# Interface substitutions in a minibinder to a Chitinophaga DUF1735 protein

## The target and its site

The target was a DUF1735 domain-containing protein from Chitinophaga, possibly represented here by one domain. The site comprised several strands and their adjoining loops.

Target sequence: MKTISLIFAMLSAGIFFSSCTKTEEVIIPNKTVFVEITPDMWQLASASGTYQVAIDMPELDAYSSESSSVQVDISFNDGASYEALPQVFGGVTYLYSYGEGTLYLDVQSADGTRPVKLTATALVKIVLIASESR

Starting binder, 85 residues: DKELSKRSEKLLKRFEKLYKKFDKLFKKKGYKKKYISKRQLIEFERAYFGIQAFIFNHRKYSKRRLNRAKKTFKKFKELFEKVLQ

Folding the sequences together gives this model.
Amino acid sequence: MKTISLIFAMLSAGIFFSSCTKTEEVIIPNKTVFVEITPDMWQLASASGTYQVAIDMPELDAYSSESSSVQVDISFNDGASYEALPQVFGGVTYLYSYGEGTLYLDVQSADGTRPVKLTATALVKIVLIASESR
Amino acid sequence: DKELSKRSEKLLKRFEKLYKKFDKLFKKKGYKKKYISKRQLIEFERAYFGIQAFIFNHRKYSKRRLNRAKKTFKKFKELFEKVLQ
């Protein structure tokens, strides 16, 4: 009689452990990277016809470089306000491009005929916008 | 890692030497770019600037990215040799 009661109690305890679990949806925010770009970091890119900065971006791995989009914003007032790229403003064209591991900023005249070197330090905000391919 | 850093710097020096030859050649007056498109030149320029950032940024080392840089170097070395023919 005691052994039957012990087995029944152990089975009952197992039933209580299986009750009432809720799976909460976890929202993982997009990655944001901030990079300070000083004037001396710009290099003349003769083939591109720009002044260019290459930014090392390990966050752009093989998967995310294919499946994510990238938004870049630039600040000339230490992050007090941001301007969305790409843009043409004040006779200057601001461009970005990216691939696995690297993001490139390129600056030239509005008509694309002359490299332009920025003389002010900029704070660059890079947002990796995750997406799921179908 | 000291060993991978030395190999990366050696690759960068080879990249830089080849890039300087490209830059000098394509600035020559009268040179015809028979075998290399402008987009291929831009691609090589980006590859060179990208490997510089990778080596000097010190954010995260990647053997995969070093191997991709080696493959890109070989591609442009072969293209440069064709142009010199």

All structures and binding effects were estimates from structure prediction, and none was measured.

Initially, the binder's helix 2 ran from the target's Ser46–Ser48 loop across strands bearing Gln43, Ala54 and Tyr104, while helix 3 approached target Asp56 and Glu100. In each round, a script made substitutions in the binder that was best so far, the incumbent.

## The Ser46–Ser48 loop and the outlying helices

Round 1 put asparagine in place of Ile42 and tryptophan in place of Arg46. Predicted affinity fell far below the incumbent's. In helix 2, Ile42 had packed on target Ala47 and Ser48, and Arg46 had lain against target Tyr104, with a backbone hydrogen bond. The variant had no reliable placement; lost nonpolar packing or added bulk could have been responsible.

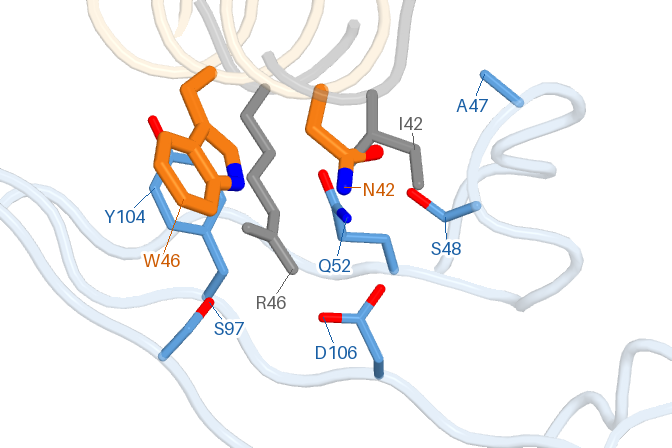
Asn42 and Trp46 overlaid on the earlier pose near target Ala47, Ser48 and Tyr104, with old side chains gray, new ones orange and target residues blue. Throughout, dashed lines are the polar contacts of just the one model drawn; the description keeps to bonds found in a majority of the models.

With arginine in place of Leu4 and valine in place of Thr72, round 2 improved predicted affinity, and both were carried forward. Neither position, in helices 1 and 3 respectively, touched the target consistently before or after, suggesting an indirect effect. The pose shifted: binder Arg14 gained a salt bridge to target Glu100, and binder His58 a hydrogen bond to target Asp56. Binder Arg59 lost target Pro58 and Glu59, and binder Arg64 its bridge to Glu100.

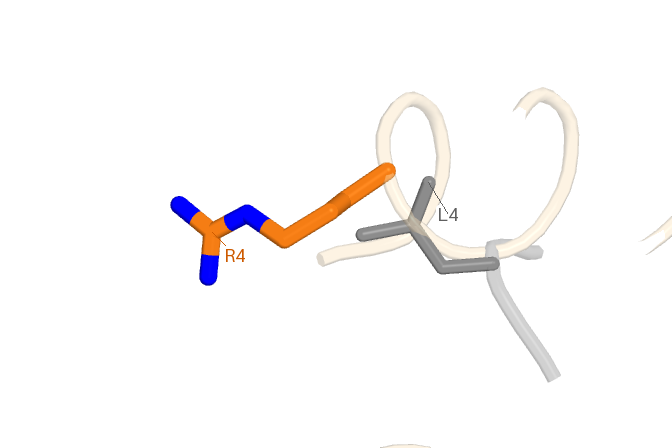
Arginine in place of Leu4, with no target residue near enough to draw.

Introducing threonine in place of Ile42 and leucine in place of Phe49 in round 3 sharply lowered predicted binding. Phe49, in helix 2, had covered target Gln43, Ala45 and Gln52. No convincing complex emerged, perhaps because both substitutions reduced the nonpolar surface available for packing.

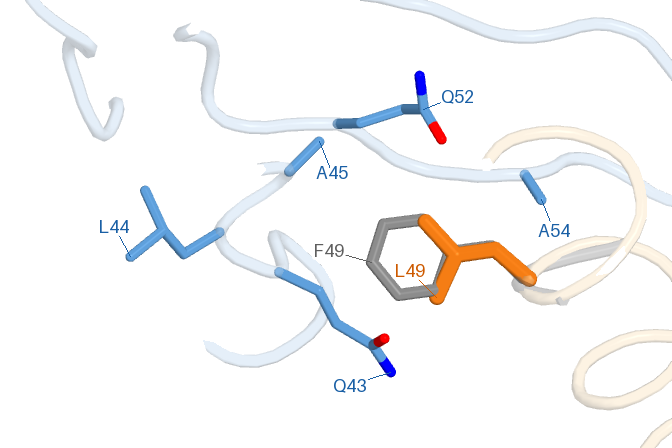
Leucine in place of Phe49, beside target Gln43, Ala45 and Gln52.

Following round 4, with leucine in place of Arg7 and serine in place of Glu45, modelled binding was severely impaired and the pose uncertain. Arg7 had only grazed target Pro58. Glu45, in helix 2, had hydrogen-bonded to the target backbone at Ser46, Ala47 and Ser48, and to the Ser48 side chain. Short, neutral serine probably could not reproduce that network.

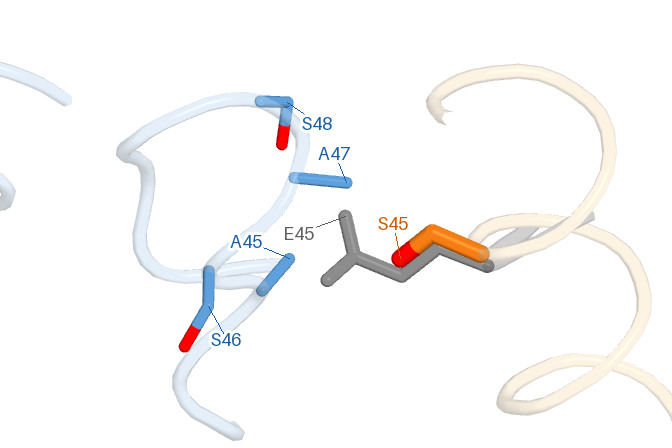
Serine in place of Glu45, beside target Ala45 through Ser48.

Round 5 placed arginine instead of Lys10 and proline instead of Lys21, both in helix 1. Predicted affinity declined. Position 10 remained marginal to target Glu100, and position 21 had no lasting contact. Binder Arg7 gained packing on target Pro58, and binder Arg46 a hydrogen bond to target Ser97, so contacts did not explain the decline. Proline, lacking an amide hydrogen, may have disturbed the helix.

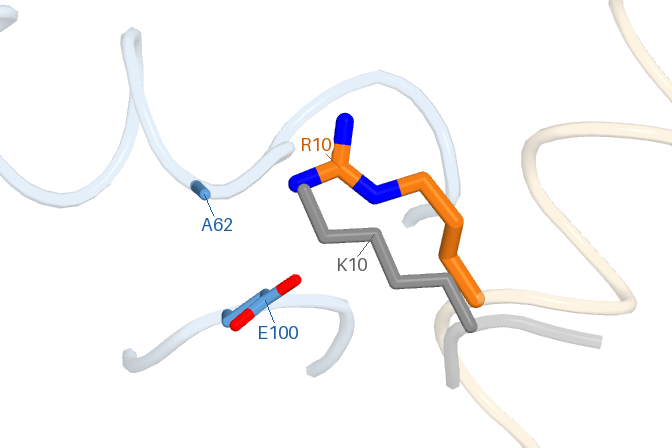
Arginine in place of Lys10, near target Ala62 and Glu100.

## Helix 2 and the strand bearing Asp56

With valine in place of Ala53 and phenylalanine in place of Asn57, round 6 diminished predicted affinity. Val53 kept alanine's packing on target Ala54 and also reached Asp56, against which Phe57 lay as Asn57 had. Surrounding a carboxylate with nonpolar groups may have cost it hydration without supplying a polar partner.

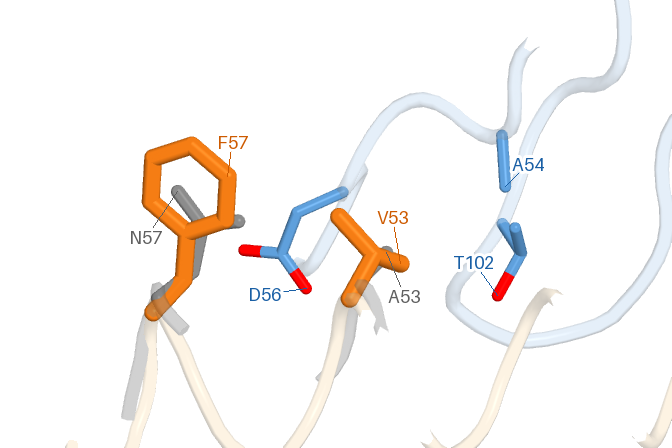
Val53 and Phe57, beside target Ala54 and Asp56.

Introducing arginine in place of His58 in round 7 raised predicted binding, and this variant became the incumbent. Histidine's hydrogen bond to target Asp56 gave way to a salt bridge, and binder Asn57 gained a hydrogen bond to the same aspartate. Arginine's dependable positive charge probably suited the carboxylate better than a mostly neutral imidazole.

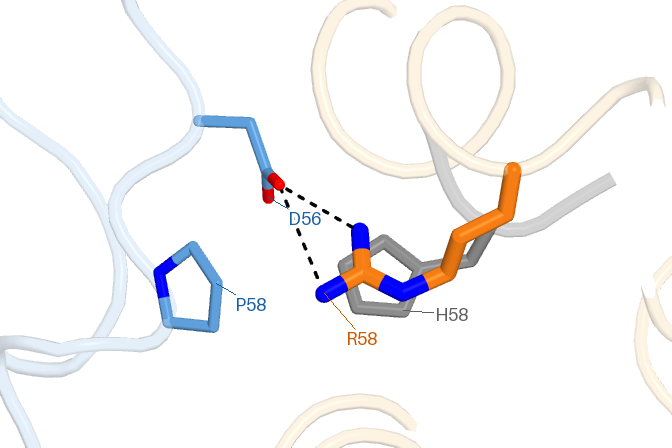
Arginine in place of His58, near target Asp56 and Pro58.

Following round 8, with methionine in place of Leu41 and isoleucine in place of Phe54, modelled binding was greatly impaired. Met41 packed on target Ala47, which leucine had only brushed, while position 54 stayed peripheral to Asp56. The pose moved: binder Arg59 and Arg65 formed salt bridges to target Glu59 and Asp56, but binder Leu11 and Arg14 lost their hold around Glu100. That helix 1 contact may have mattered more than the gains.

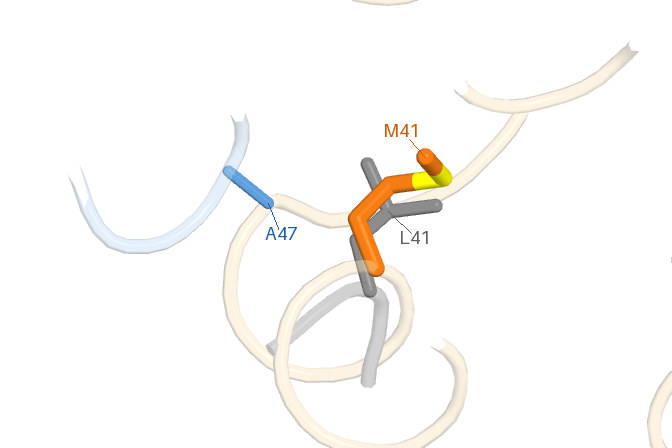
Methionine in place of Leu41, beside target Ala47.

## Helix 2 along Gln43–Ser48

Round 9 put isoleucine in place of Leu41 and leucine in place of Phe49. Predicted affinity dropped steeply, and no dependable pose was found. Leu41 had scarcely met target Ala47, so suspicion fell on Leu49, shared with round 3. Leucine may have been unable to span target Gln43, Ala45 and Gln52 as the flat ring had.

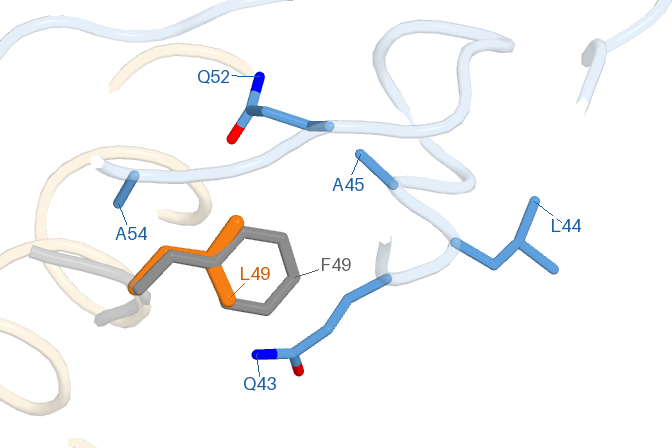
Leucine in place of Phe49, facing target Gln43, Ala45 and Gln52.

With serine in place of Arg14 and arginine in place of Glu45, round 10 greatly diminished predicted affinity, leaving the complex poorly defined. Serine removed the charge paired with target Glu100, while arginine presented hydrogen-bond donors to a loop that had accommodated an acceptor. Either could have sufficed.

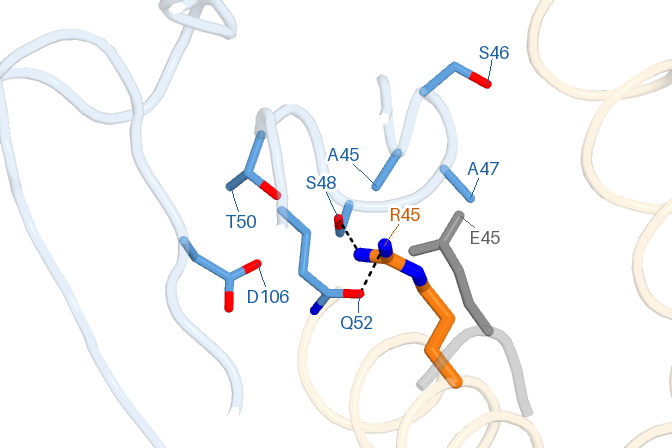
Arginine in place of Glu45, near target Ser46, Ala47 and Ser48.

Introducing methionine in place of Ile42 and histidine in place of Glu45 in round 11 lowered predicted binding drastically. Both original residues had gripped target Ala47 and Ser48, and the variant could not be placed with confidence. Histidine presumably could not mimic the carboxylate, and flexible methionine may have fitted less snugly.

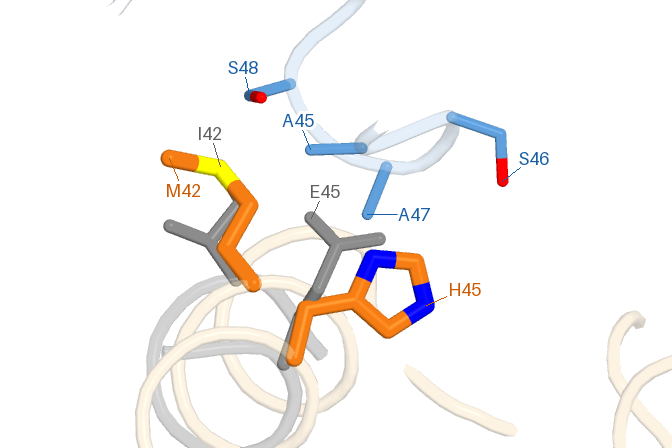
Met42 and His45, beside target Ala45 through Ser48.

## The strand face and its flanking loops

Following round 12, with tyrosine in place of Phe15, modelled binding was impaired. This helix 1 position went from slight contact with target Thr102 to a hydrogen bond. The contacts alone did not explain the result, although desolvating the hydroxyl may have cost more than the bond returned.

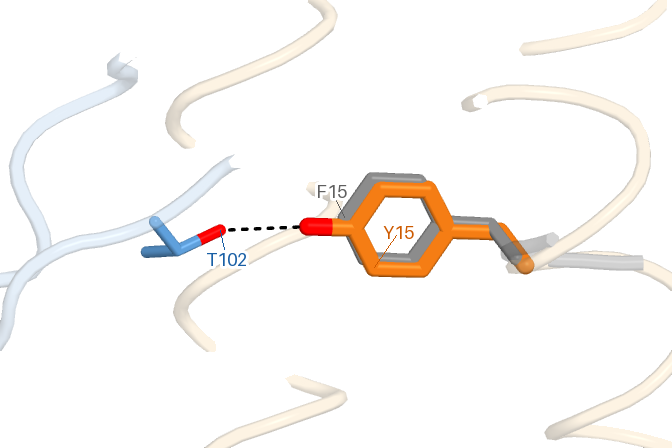
Tyrosine in place of Phe15, beside target Thr102.

Round 13 put tryptophan in place of Ala53 and asparagine in place of Phe54. Predicted affinity fell heavily, with no credible binding arrangement. Ala53 had sat against target Ala54, probably leaving little room for an indole. Phe54 had hardly contacted target Asp56 but may have supported the binder's fold.

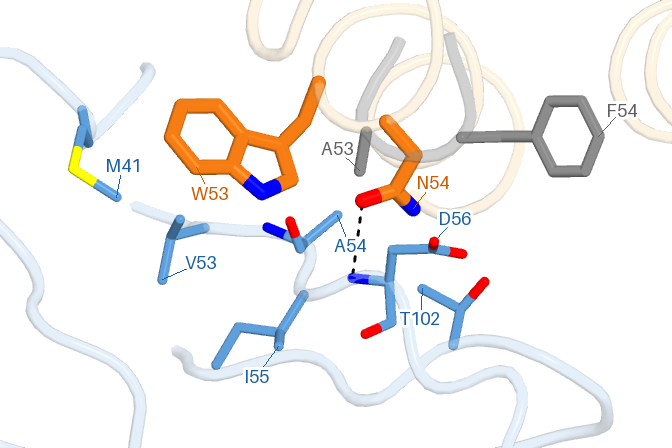
Trp53 and Asn54, near target Ala54, Asp56 and Thr102.

With aspartate in place of Leu41 and arginine in place of Phe49, round 14 strongly diminished predicted affinity. Asp41 packed on target Ala47. Arg49 hydrogen-bonded to target Gln43 and the Leu44 backbone but lacked the ring's packing on Ala45 and Gln52. Hydrogen bonds from binder Glu45 to target Ser48 and binder Gln52 to target Gln43 also disappeared. The new polar contacts apparently could not compensate.

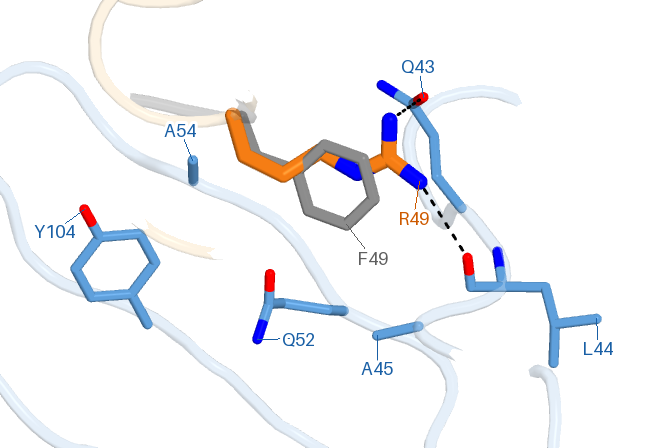
Arginine in place of Phe49, near target Gln43, Leu44, Ala45 and Gln52.

Introducing lysine in place of Ala53 and glutamine in place of Arg58 in round 15 lowered predicted binding substantially, and the pose was unresolved. Neutral glutamine could not keep the salt bridge to target Asp56, and lysine probably crowded target Ala54.

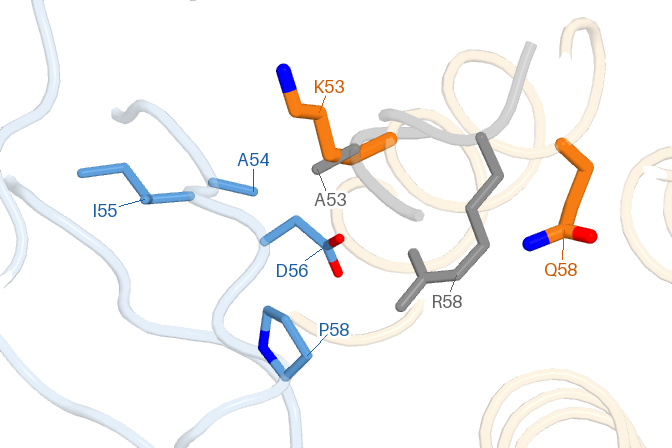
Lys53 and Gln58, near target Ala54, Asp56 and Pro58.

Following round 16, with serine in place of both Glu45 and Leu84, modelled binding was severely impaired and no trustworthy pose remained. Leu84, in helix 3, had only skimmed target Ser46 and Ala47. As in round 4, losing glutamate's hydrogen bonds to that loop was the likelier cause.

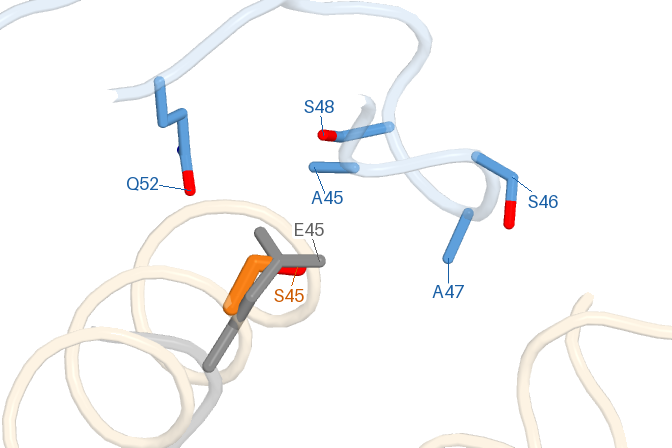
Serine in place of Glu45, facing target Ser46, Ala47 and Ser48.

Round 17 put phenylalanine in place of Leu11 in helix 1. Predicted affinity declined. The ring retained leucine's packing on target Pro58, Glu100 and Gly101 and added Leu60 and Asp61, but binder Asn57 lost its hydrogen bond to target Asp56. The extra bulk may have disturbed that neighboring interaction.

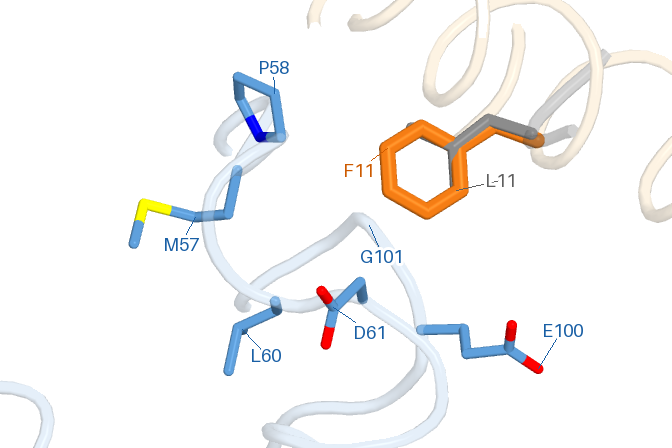
Phenylalanine in place of Leu11, among target Pro58, Leu60, Asp61, Glu100 and Gly101.

## The resulting interface

The best design came from round 7 and carried Arg4, Arg58 and Val72. It was predicted to bind better than the starting design, with a confidently modelled interface.

Final binder: DKERSKRSEKLLKRFEKLYKKFDKLFKKKGYKKKYISKRQLIEFERAYFGIQAFIFNRRKYSKRRLNRAKKVFKKFKELFEKVLQ

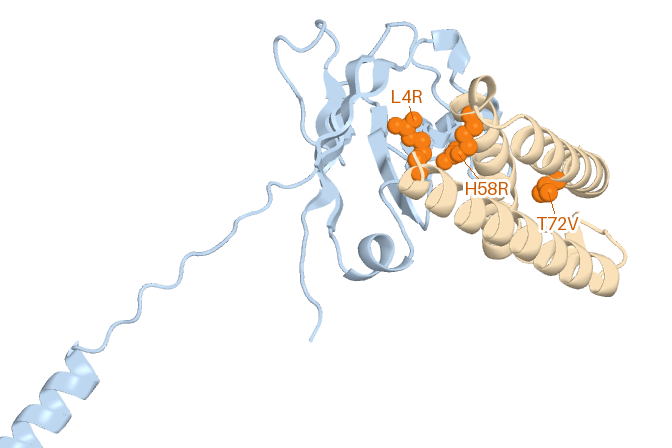
The whole final complex, with the target pale blue, the binder pale orange and side chains differing from the start as orange spheres.

The predictions favored a helix 2 with a carboxylate at position 45 for the target's Ser46–Ser48 loop, branched nonpolar Ile42 beside it, and aromatic Phe49 over target Gln43, Ala45 and Gln52. They also favored a small residue at 53, opposite target Ala54. These positions were only changed in paired substitutions, so their individual preferences remained inferences. Binder Arg46 contacted target Ser97 and Tyr104, and binder Gln52 hydrogen-bonded to target Gln43.

The acidic side of the site suited polar and positive partners: Asn57 and Arg58 for target Asp56, and Arg14 for target Glu100. Arg58 was the only gain traced to a single substitution. Nearby, leucine was preferred to phenylalanine at 11, and phenylalanine to tyrosine at 15.

The predictions argued against replacing Glu45 or Phe49, enlarging position 53, placing nonpolar bulk against target Asp56, or putting proline within helix 1. Added contacts were no guarantee of better predicted binding, particularly when existing ones were displaced.